# Reshaping a minibinder against ribosomal RNA large subunit methyltransferase H

Our target was ribosomal RNA large subunit methyltransferase H from Campylobacter hominis.

Target sequence: MSEIFVNSIQKNKNDFAMQIAEYIKMSQKFAALKDNVFFNQKIAKAQSIGKDEALKSYDEVYFAHKKGYLIALDERGEMIDSLQFAEILSKNSQISFFIGGAYGLSENFKQKMDKIISLTKLTLAHKIAKLMLFEQIFRGLCINAGHPYHK

Starting minibinder: GSELDELGAELMRLLRRMARSPDSDTYPAFFEQLLQFAAVIRKASDDDDDDDRERALRKFLSRWNEFMEVRKRIIRRADRRRH

Computed backbone of the complex, before any changes:
């Protein structure tokens, strides 16, 4: 069974926790989809200091969580369609997605990714972008399984 | 705002269409409207009005929940036909 990790930096488990849990449940017959949320006092302090300290703190917490095929979400990343997304899911037994914190992701971290993608040309709040990522993952799993969810 | 009200109404129309005709090809149109709704929320949060931002996020969440319920019915119907 494939493993898919969604890694994010968020202070609070939040308004969308129930929706994310539902995507995980709906996906479980296709893949082990996991929601890893990171936040601590070091990140909070780094974010109050500024961009460079914040980016360093994100790199530190994400270091041990780079497993399998590595994908960063970035507004300037490659836009891919649903079939391309589904193909990435089908070709890789283990995938780690990384969503940046308030200051995004460092250039050094992004250079270590196998792919950098964007879900839309529109600038979205991080919580909404995460929710949309879960929808796209589930949609891609359904495409690969021959389910008509994508129609 | 009235822009959010118009986007919300269109989302509801597409949701009802998807629920009535599960084989229809309305998902791309619905998802595009969801993205527009999300972009308007992002713009509103730039104005630093926490009450308006929270209300917009709750409307978005409500629409997303309705979307998920419609899509779950489609999944259950498809699973019954395959099994």
């Amino acid at each position: 069974m494939s493993e898919i990790f969604v890694n994010s930096i968020q202070k609070n488990k939040n308004d969308f926790a129930m929706q994310i849990a539902e995507y995980i449940k709906m996906s479980q017959k296709f893949a082990a989809l996991k929601d890893n949320v990171f936040f601590n006092q070091k990140i909070a302090k780094a974010q109050s200091i500024g961009k460079d300290e914040a980016l360093k703190s994100y790199d530190e917490v994400y270091f041990a969580h780079k497993k399998g095929y590595l994908i960063a979400l970035d507004e300037r990343g490659e836009m891919i369609d649903s079939l391309q997304f589904a193909e990435i899911l089908s070709k890789n037994s283990q995938i780690s997605f990384f969503i940046g914190g308030a200051y995004g992701l460092s250039e050094n971290f992004k250079q270590k990714m196998d792919k950098i993608i964007s879900l839309t040309k529109l600038t979205l709040a991080h919580k909404i972008a995460k929710l949309m990522l879960f929808e796209q993952i589930f949609r891609g799993l359904c495409i690969n399984a021959g389910h008509p969810y994508h129609k | 705002g009235s822009e959010l009200d118009e986007l919300g109404a269109e989302l509801m129309r597409l949701l009802r269409r998807m629920a009535r005709s599960p084989d229809s090809d309305t998902y791309p149109a619905f998802f595009e409207q969801l993205l527009q709704f999300a972009a308007v929320i992002r713009k509103a949060s730039d104005d630093d009005d926490d009450d308006d931002r929270e209300r917009a996020l709750r409307k978005f969440l409500s629409r997303w929940n309705e979307f998920m319920e419609v899509r779950k019915r489609i999944i259950r119907r498809a699973d019954r036909r395959r099994h």

Every structure here came from a model, and every effect on binding was computed from those structures rather than measured.

## F67L and A78G

We began with two substitutions in the binder's third helix, where F67 rested against the target's E135 and A78 against its P148. Together they were predicted to diminish binding. Leucine and glycine only grazed those partners, and the binder's R71 lost a hydrogen bond to the backbone of target Y149. The smaller side chains probably left gaps, and we kept the starting design.

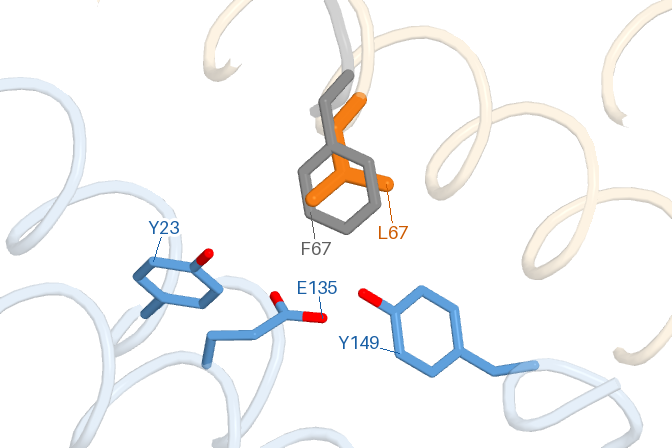
F67L near target Y23, E135 and Y149, with the old side chain in gray, the new one in orange and target residues in blue. The close-ups each come from a single predicted structure, whose polar contacts are dashed; the text follows the consensus of the predictions, so the two can differ.

## F31H and F67G

The binder's F31, in the second helix, lay against target M132 and E135, and F67 shared that glutamate. Replacing both was predicted to be highly deleterious. The model could not place the variant reliably, so we had no new contacts to read. Making one ring polar and deleting the other may have removed too much nonpolar surface.

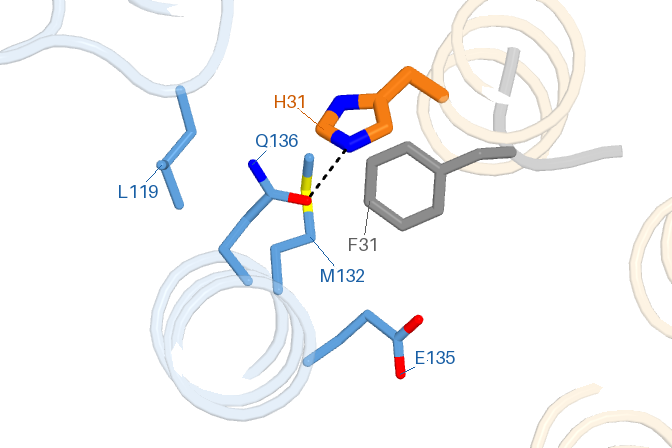
F31H beside target M132, E135 and Q136.

## F67K and M68L

Here were two neighbors: binder F67 on target E135, and binder M68 on target Q19, E22 and Y23. This pair was expected to reduce affinity sharply. No dependable complex emerged. You might have hoped for a salt bridge from lysine to E135, but nothing showed that charge could stand in for the ring.

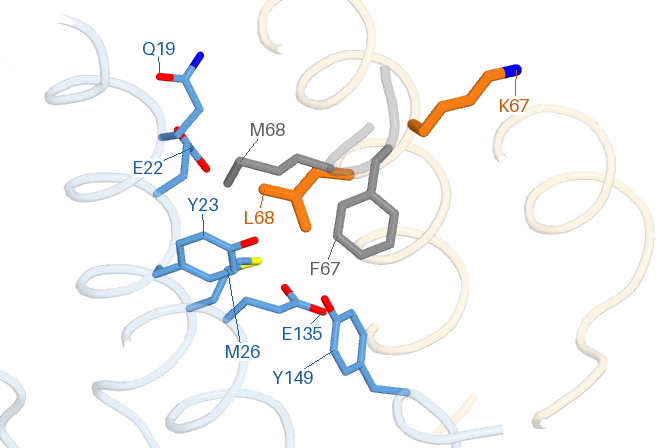
F67K and M68L with target Q19, E22, Y23 and E135.

## W64K and R71F

The binder's W64 sat among target Y23, L131, M132 and E135, hydrogen-bonding to Y23. Its R71 bonded to the backbone of target Y149 and K151, despite the like charge of target R139 nearby. The step was predicted to be very harmful, and the binder's placement became uncertain. Lysine presumably suited the largely nonpolar tryptophan site poorly, while phenylalanine could not supply arginine's hydrogen bonds.

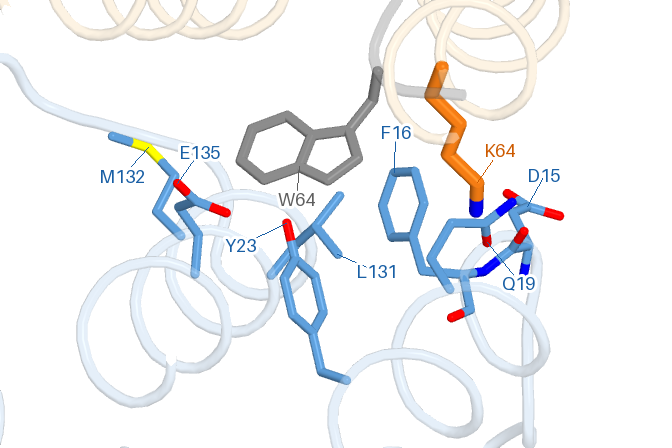
W64K, laid onto the earlier design's pose, among target Y23, L131, M132 and E135.

## S24G and I75Y

Binder S24 only brushed target K151, while I75, in the third helix, leaned on target F138 and Y149. These substitutions were predicted to boost binding, and the variant became the best design so far.

G24 made no lasting contact. Y75 kept both of isoleucine's partners, extended to target C142 and H147, and hydrogen-bonded to target K29 and, through its own backbone, to H147. Binder D79 gave up a hydrogen bond to H147. A longer ring with a polar tip plausibly filled this site better, although we never saw it apart from S24G.

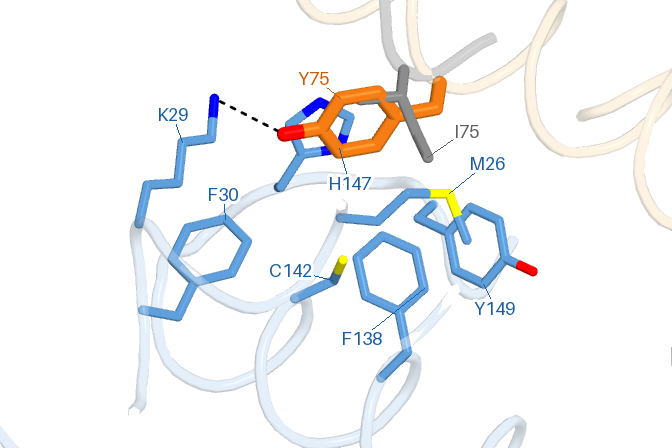
I75Y among target K29, F138, C142, H147 and Y149.

## A38Q and F67K

On that new background, binder A38 touched target I128 and F67 still met target E135. Changing them was predicted to diminish binding severely, and the model settled on no convincing arrangement. Glutamine may have crowded a small nonpolar site, but F67K had already appeared in an unfavorable pair and could have been enough.

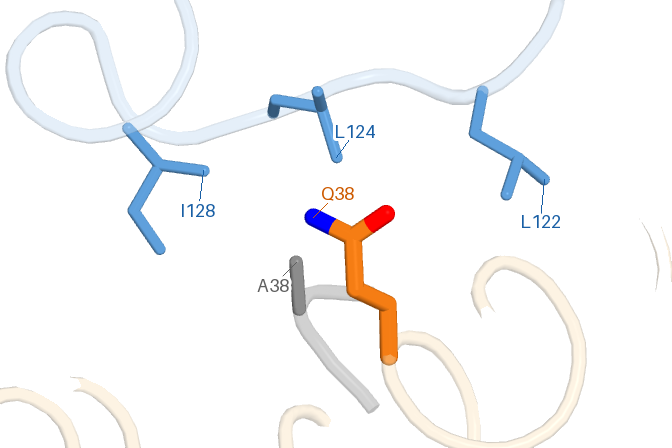
A38Q, laid onto the earlier design's pose, near target L122, L124 and I128.

## L61P and K72R

In the third helix, binder L61 contacted target F16 and Q19, and K72 lay along target M26 and E22, forming a salt bridge with the latter. The prediction for this pair was strongly deleterious. R72 preserved the bridge but lost the packing, and P61 reached only F16. Proline lacks the backbone NH that a helix relies on, so local strain was a reasonable suspect.

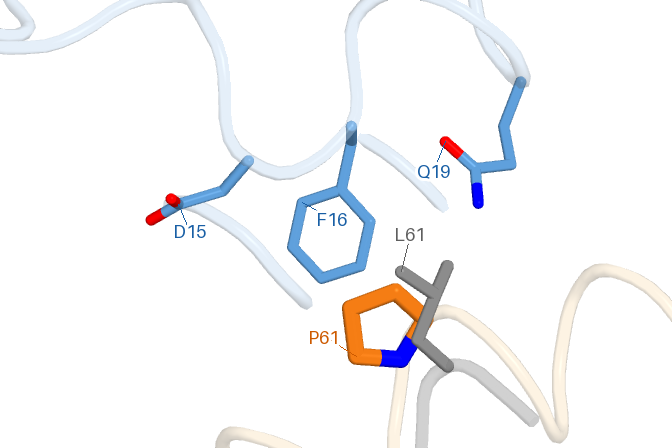
L61P facing target D15, F16 and Q19.

## D25R and P28A

Neither D25 nor P28, early in the binder's second helix, had a persistent partner on the target. Substituting them was expected to enhance affinity, and we carried both forward in the best design so far.

The new residues made no steady contacts either, though binder L35 now reached target L124. The contacts hardly explained the gain. Perhaps replacing proline with helix-friendly alanine steadied the helix, or perhaps the change in charge mattered.

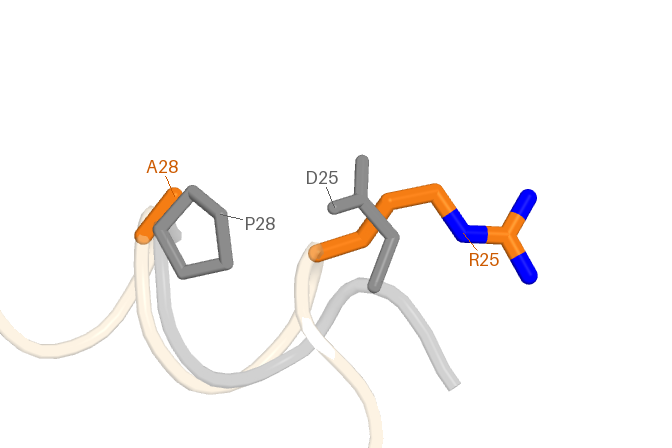
D25R and P28A, with no target residue close enough to be drawn.

## F60A and L61Y

Binder F60 covered target F16 and I128, next to L61 on target F16 and Q19. Shrinking one and enlarging the other was predicted to be very harmful. A60 lost touch with the target, and Y61 settled on target D15 and F16, leaving Q19. Binder W64, Y75 and R82 also lost hydrogen bonds. Apparently, added bulk next door could not make up for the missing ring.

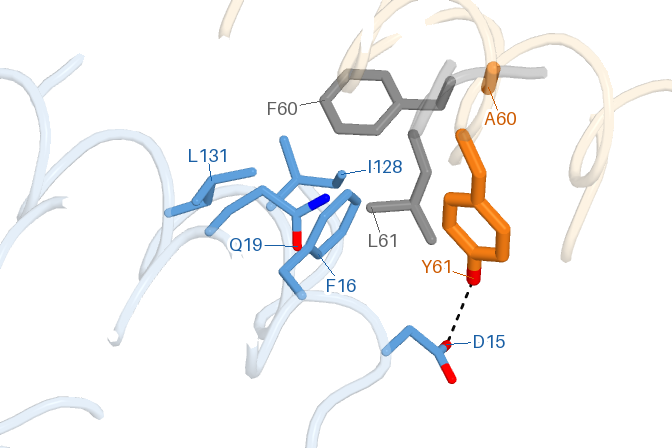
F60A and L61Y near target D15, F16, Q19 and I128.

## P22T and R71Y

P22, in a binder loop, skimmed target K151, while R71 lay on target Y149 and bonded to its backbone. This step was expected to reduce affinity greatly. T22 reached Y149, and Y71 packed against both Y149 and target F138, but the backbone bond disappeared and binder Y75 lost its contact with Y149. The new residues may have competed with Y75 for that surface.

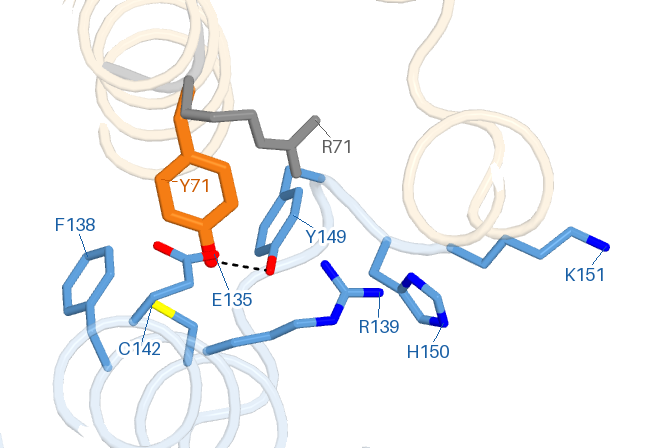
R71Y beside target F138, R139 and Y149.

## D23E and R71W

We then paired a change at loop residue D23, also at the fringe of target K151, with another replacement for the binder's R71 on target Y149. The result was predicted to diminish binding substantially. E23 had no stable partner. W71 spread over target F138, C142, H147 and Y149, yet lacked arginine's backbone bond, and binder Y75 again lost Y149. Tryptophan seemed to intrude on ground that Y75 already occupied.

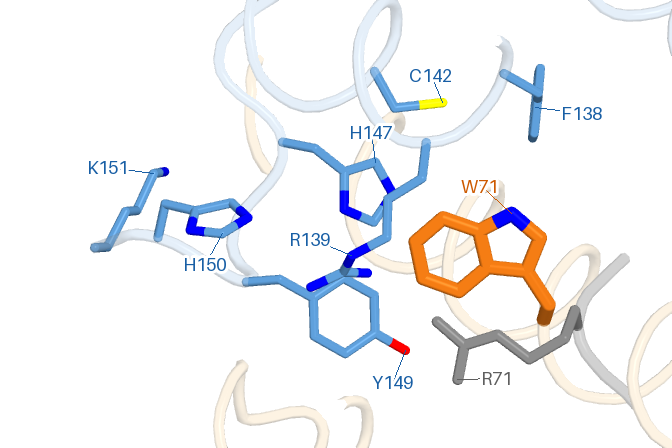
R71W among target F138, C142, H147 and Y149.

## Q36N and N65Q

Binder Q36 had only a glancing contact with target L122, and N65 hydrogen-bonded to target Q19. Exchanging these amides was predicted to be roughly neutral. Q65 kept the bond, N36 fell out of reach, and binder F31 lost its packing on target M132. Either amide length seemed able to serve Q19, and the best design so far stayed unchanged.

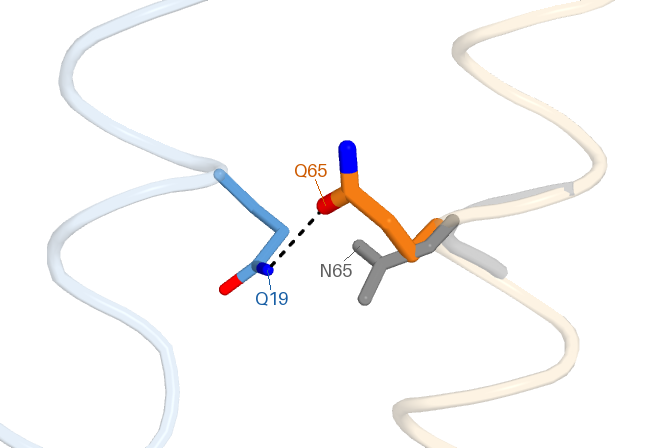
N65Q facing target Q19.

## L35Y and F67L

The binder's L35 nestled among target T120, L124 and M132, with F67 on target E135. These substitutions were predicted to be strongly deleterious. Y35 kept the same partners, but L67 made no steady contact. Despite some new contacts elsewhere, binder R71 lost its bond to the target's Y149 backbone, just as with the earlier F67L pair. That repetition hinted that F67 helped position R71, though crowding by tyrosine remained possible.

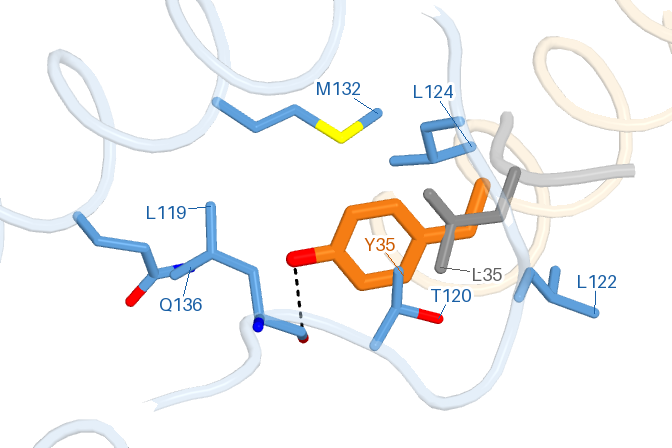
L35Y among target T120, L124 and M132.

## Y27E and R71D

Binder Y27 hydrogen-bonded to target E135 and lay against target R139, the positive charge close to binder R71, which bonded to the target's Y149 backbone. Two acids here were expected to reduce affinity markedly. E27 did form a salt bridge with R139, but D71 sat near the negative E135 and no longer held Y149. We had apparently traded one repulsion for another while giving up packing and hydrogen bonds.

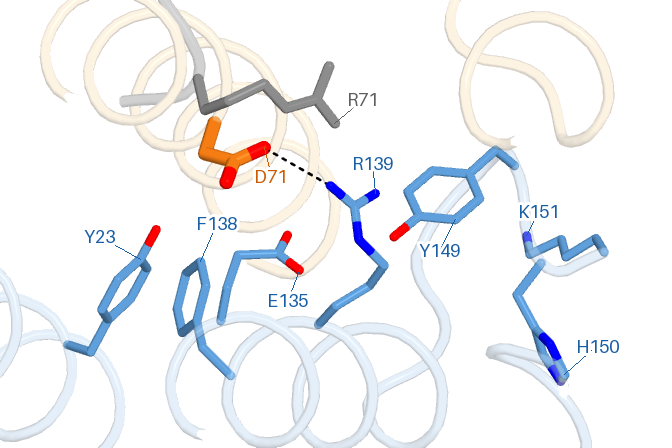
R71D near target E135, R139 and Y149.

## R42Q and M68F

In the binder's second helix, R42 by now only skirted target T123, L124 and A125. In the third, M68 rested on target Q19, E22 and Y23. This pair was predicted to be beneficial, and both substitutions joined the best design so far.

Q42 hydrogen-bonded to the backbone of T123 and A125 and packed against L124 and A125. F68 kept methionine's partners and added target M26. There were costs, including binder W64's hydrogen bond to Y23 and binder A38's contact with target I128, which binder L57 now touched. A compact amide probably suited the exposed loop backbone, and a broad ring the helical surface, but we could not divide the credit.

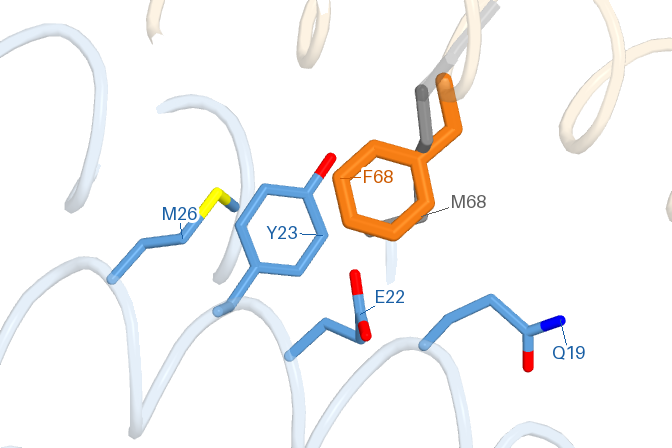
M68F against target Q19, E22, Y23 and M26.

## F60S and F67Y

Binder F60 now rested on target I128, and F67 on target E135. Making both more polar was predicted to diminish binding steeply. Y67 kept its packing and added a hydrogen bond to E135, but S60 scarcely reached I128, and binder L57 lost that contact too. Binder Q42 and R71 also lost bonds to the target backbone. Uncovering I128 likely outweighed any benefit from the hydroxyl.

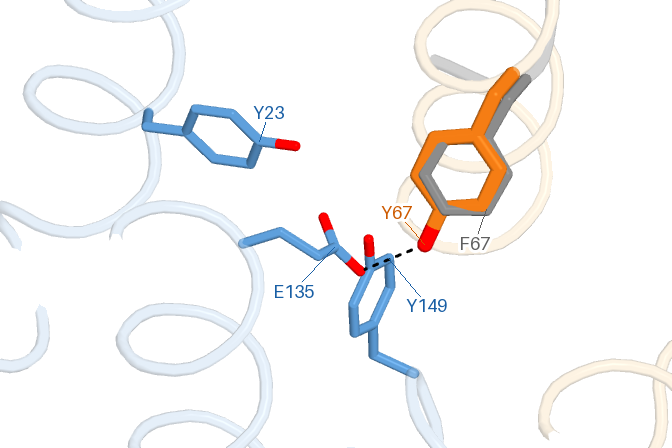
F67Y near target Y23, E135 and Y149.

## L35V and R71T

Binder L35 touched target M132, while R71 bonded to the backbone of target Y149 and K151. Shortening both was predicted to be highly harmful. V35 actually added target T120 and L122, but T71 merely packed on Y149, and the salt bridge to target E22 passed from binder K72 to R76. Threonine was presumably too short for arginine's bonds, and both new residues, branched near the backbone, were less suited to helices.

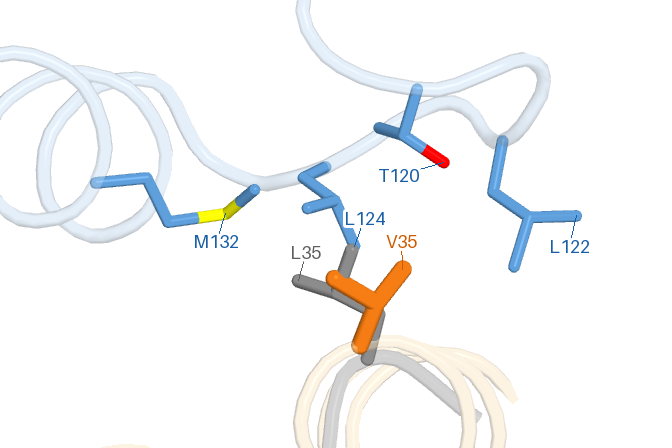
L35V among target T120, L122, L124 and M132.

## Y27N and L61F

Binder Y27 hydrogen-bonded to target E135 and Q136 and packed on E135 and R139, while L61 met target F16 and Q19. These substitutions were expected to reduce affinity considerably. N27 only grazed target R139 and H150, F61 kept just F16, and binder W64 lost its packing on target Y23. Asparagine probably lacked the reach to do tyrosine's job.

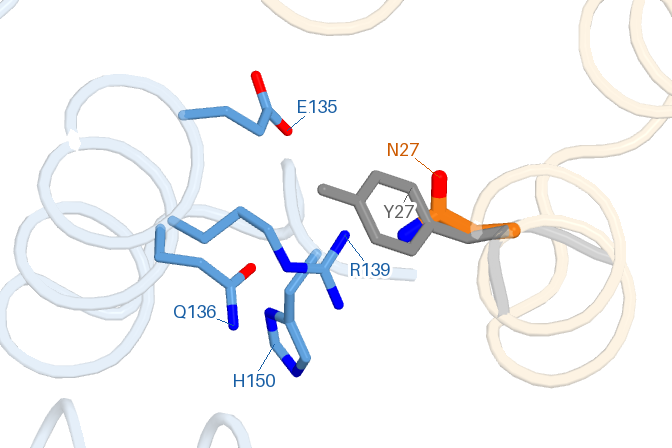
Y27N near target E135, Q136, R139 and H150.

## What this target wants from a binder

The best design overall carried S24G, D25R, P28A, R42Q, M68F and I75Y. It had a confidently modelled interface and was predicted to bind far better than the start.

Final sequence: GSELDELGAELMRLLRRMARSPDGRTYAAFFEQLLQFAAVIQKASDDDDDDDRERALRKFLSRWNEFFEVRKRIYRRADRRRH

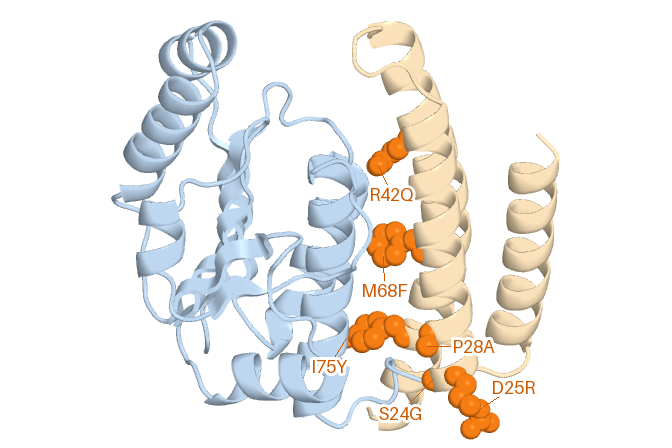
The final complex, with the target in pale blue, the binder in pale orange and side chains that differ from the start as orange spheres.

Because substitutions came in pairs, what we learned about any single position was an inference. With that caution, the predictions favored a nonpolar, largely aromatic face: binder F31, L35 and W64 around target M132, L57 and F60 on I128, L61 on F16, F67 on E135, and F68 across Y23 and M26.

They also favored polar groups with the right reach. That meant binder tyrosines at 27 for target E135 and Q136, and at 75 for K29 and the patch around F138. It meant glutamine at 42 and arginine at 71 for the target's loop backbones, and an amide at 65 for Q19. Binder K72 and D79 supplied salt bridges to target E22 and K29. Off the interface, binder R25 and A28 were favored together.

The predictions argued against shrinking the binder's aromatic side chains, putting lysine in their place or introducing proline within a helix. They also argued for leaving binder F67 and R71 alone, even with target R139 beside the arginine: every pair that replaced either was predicted to diminish binding, including those that gained a hydrogen bond or salt bridge.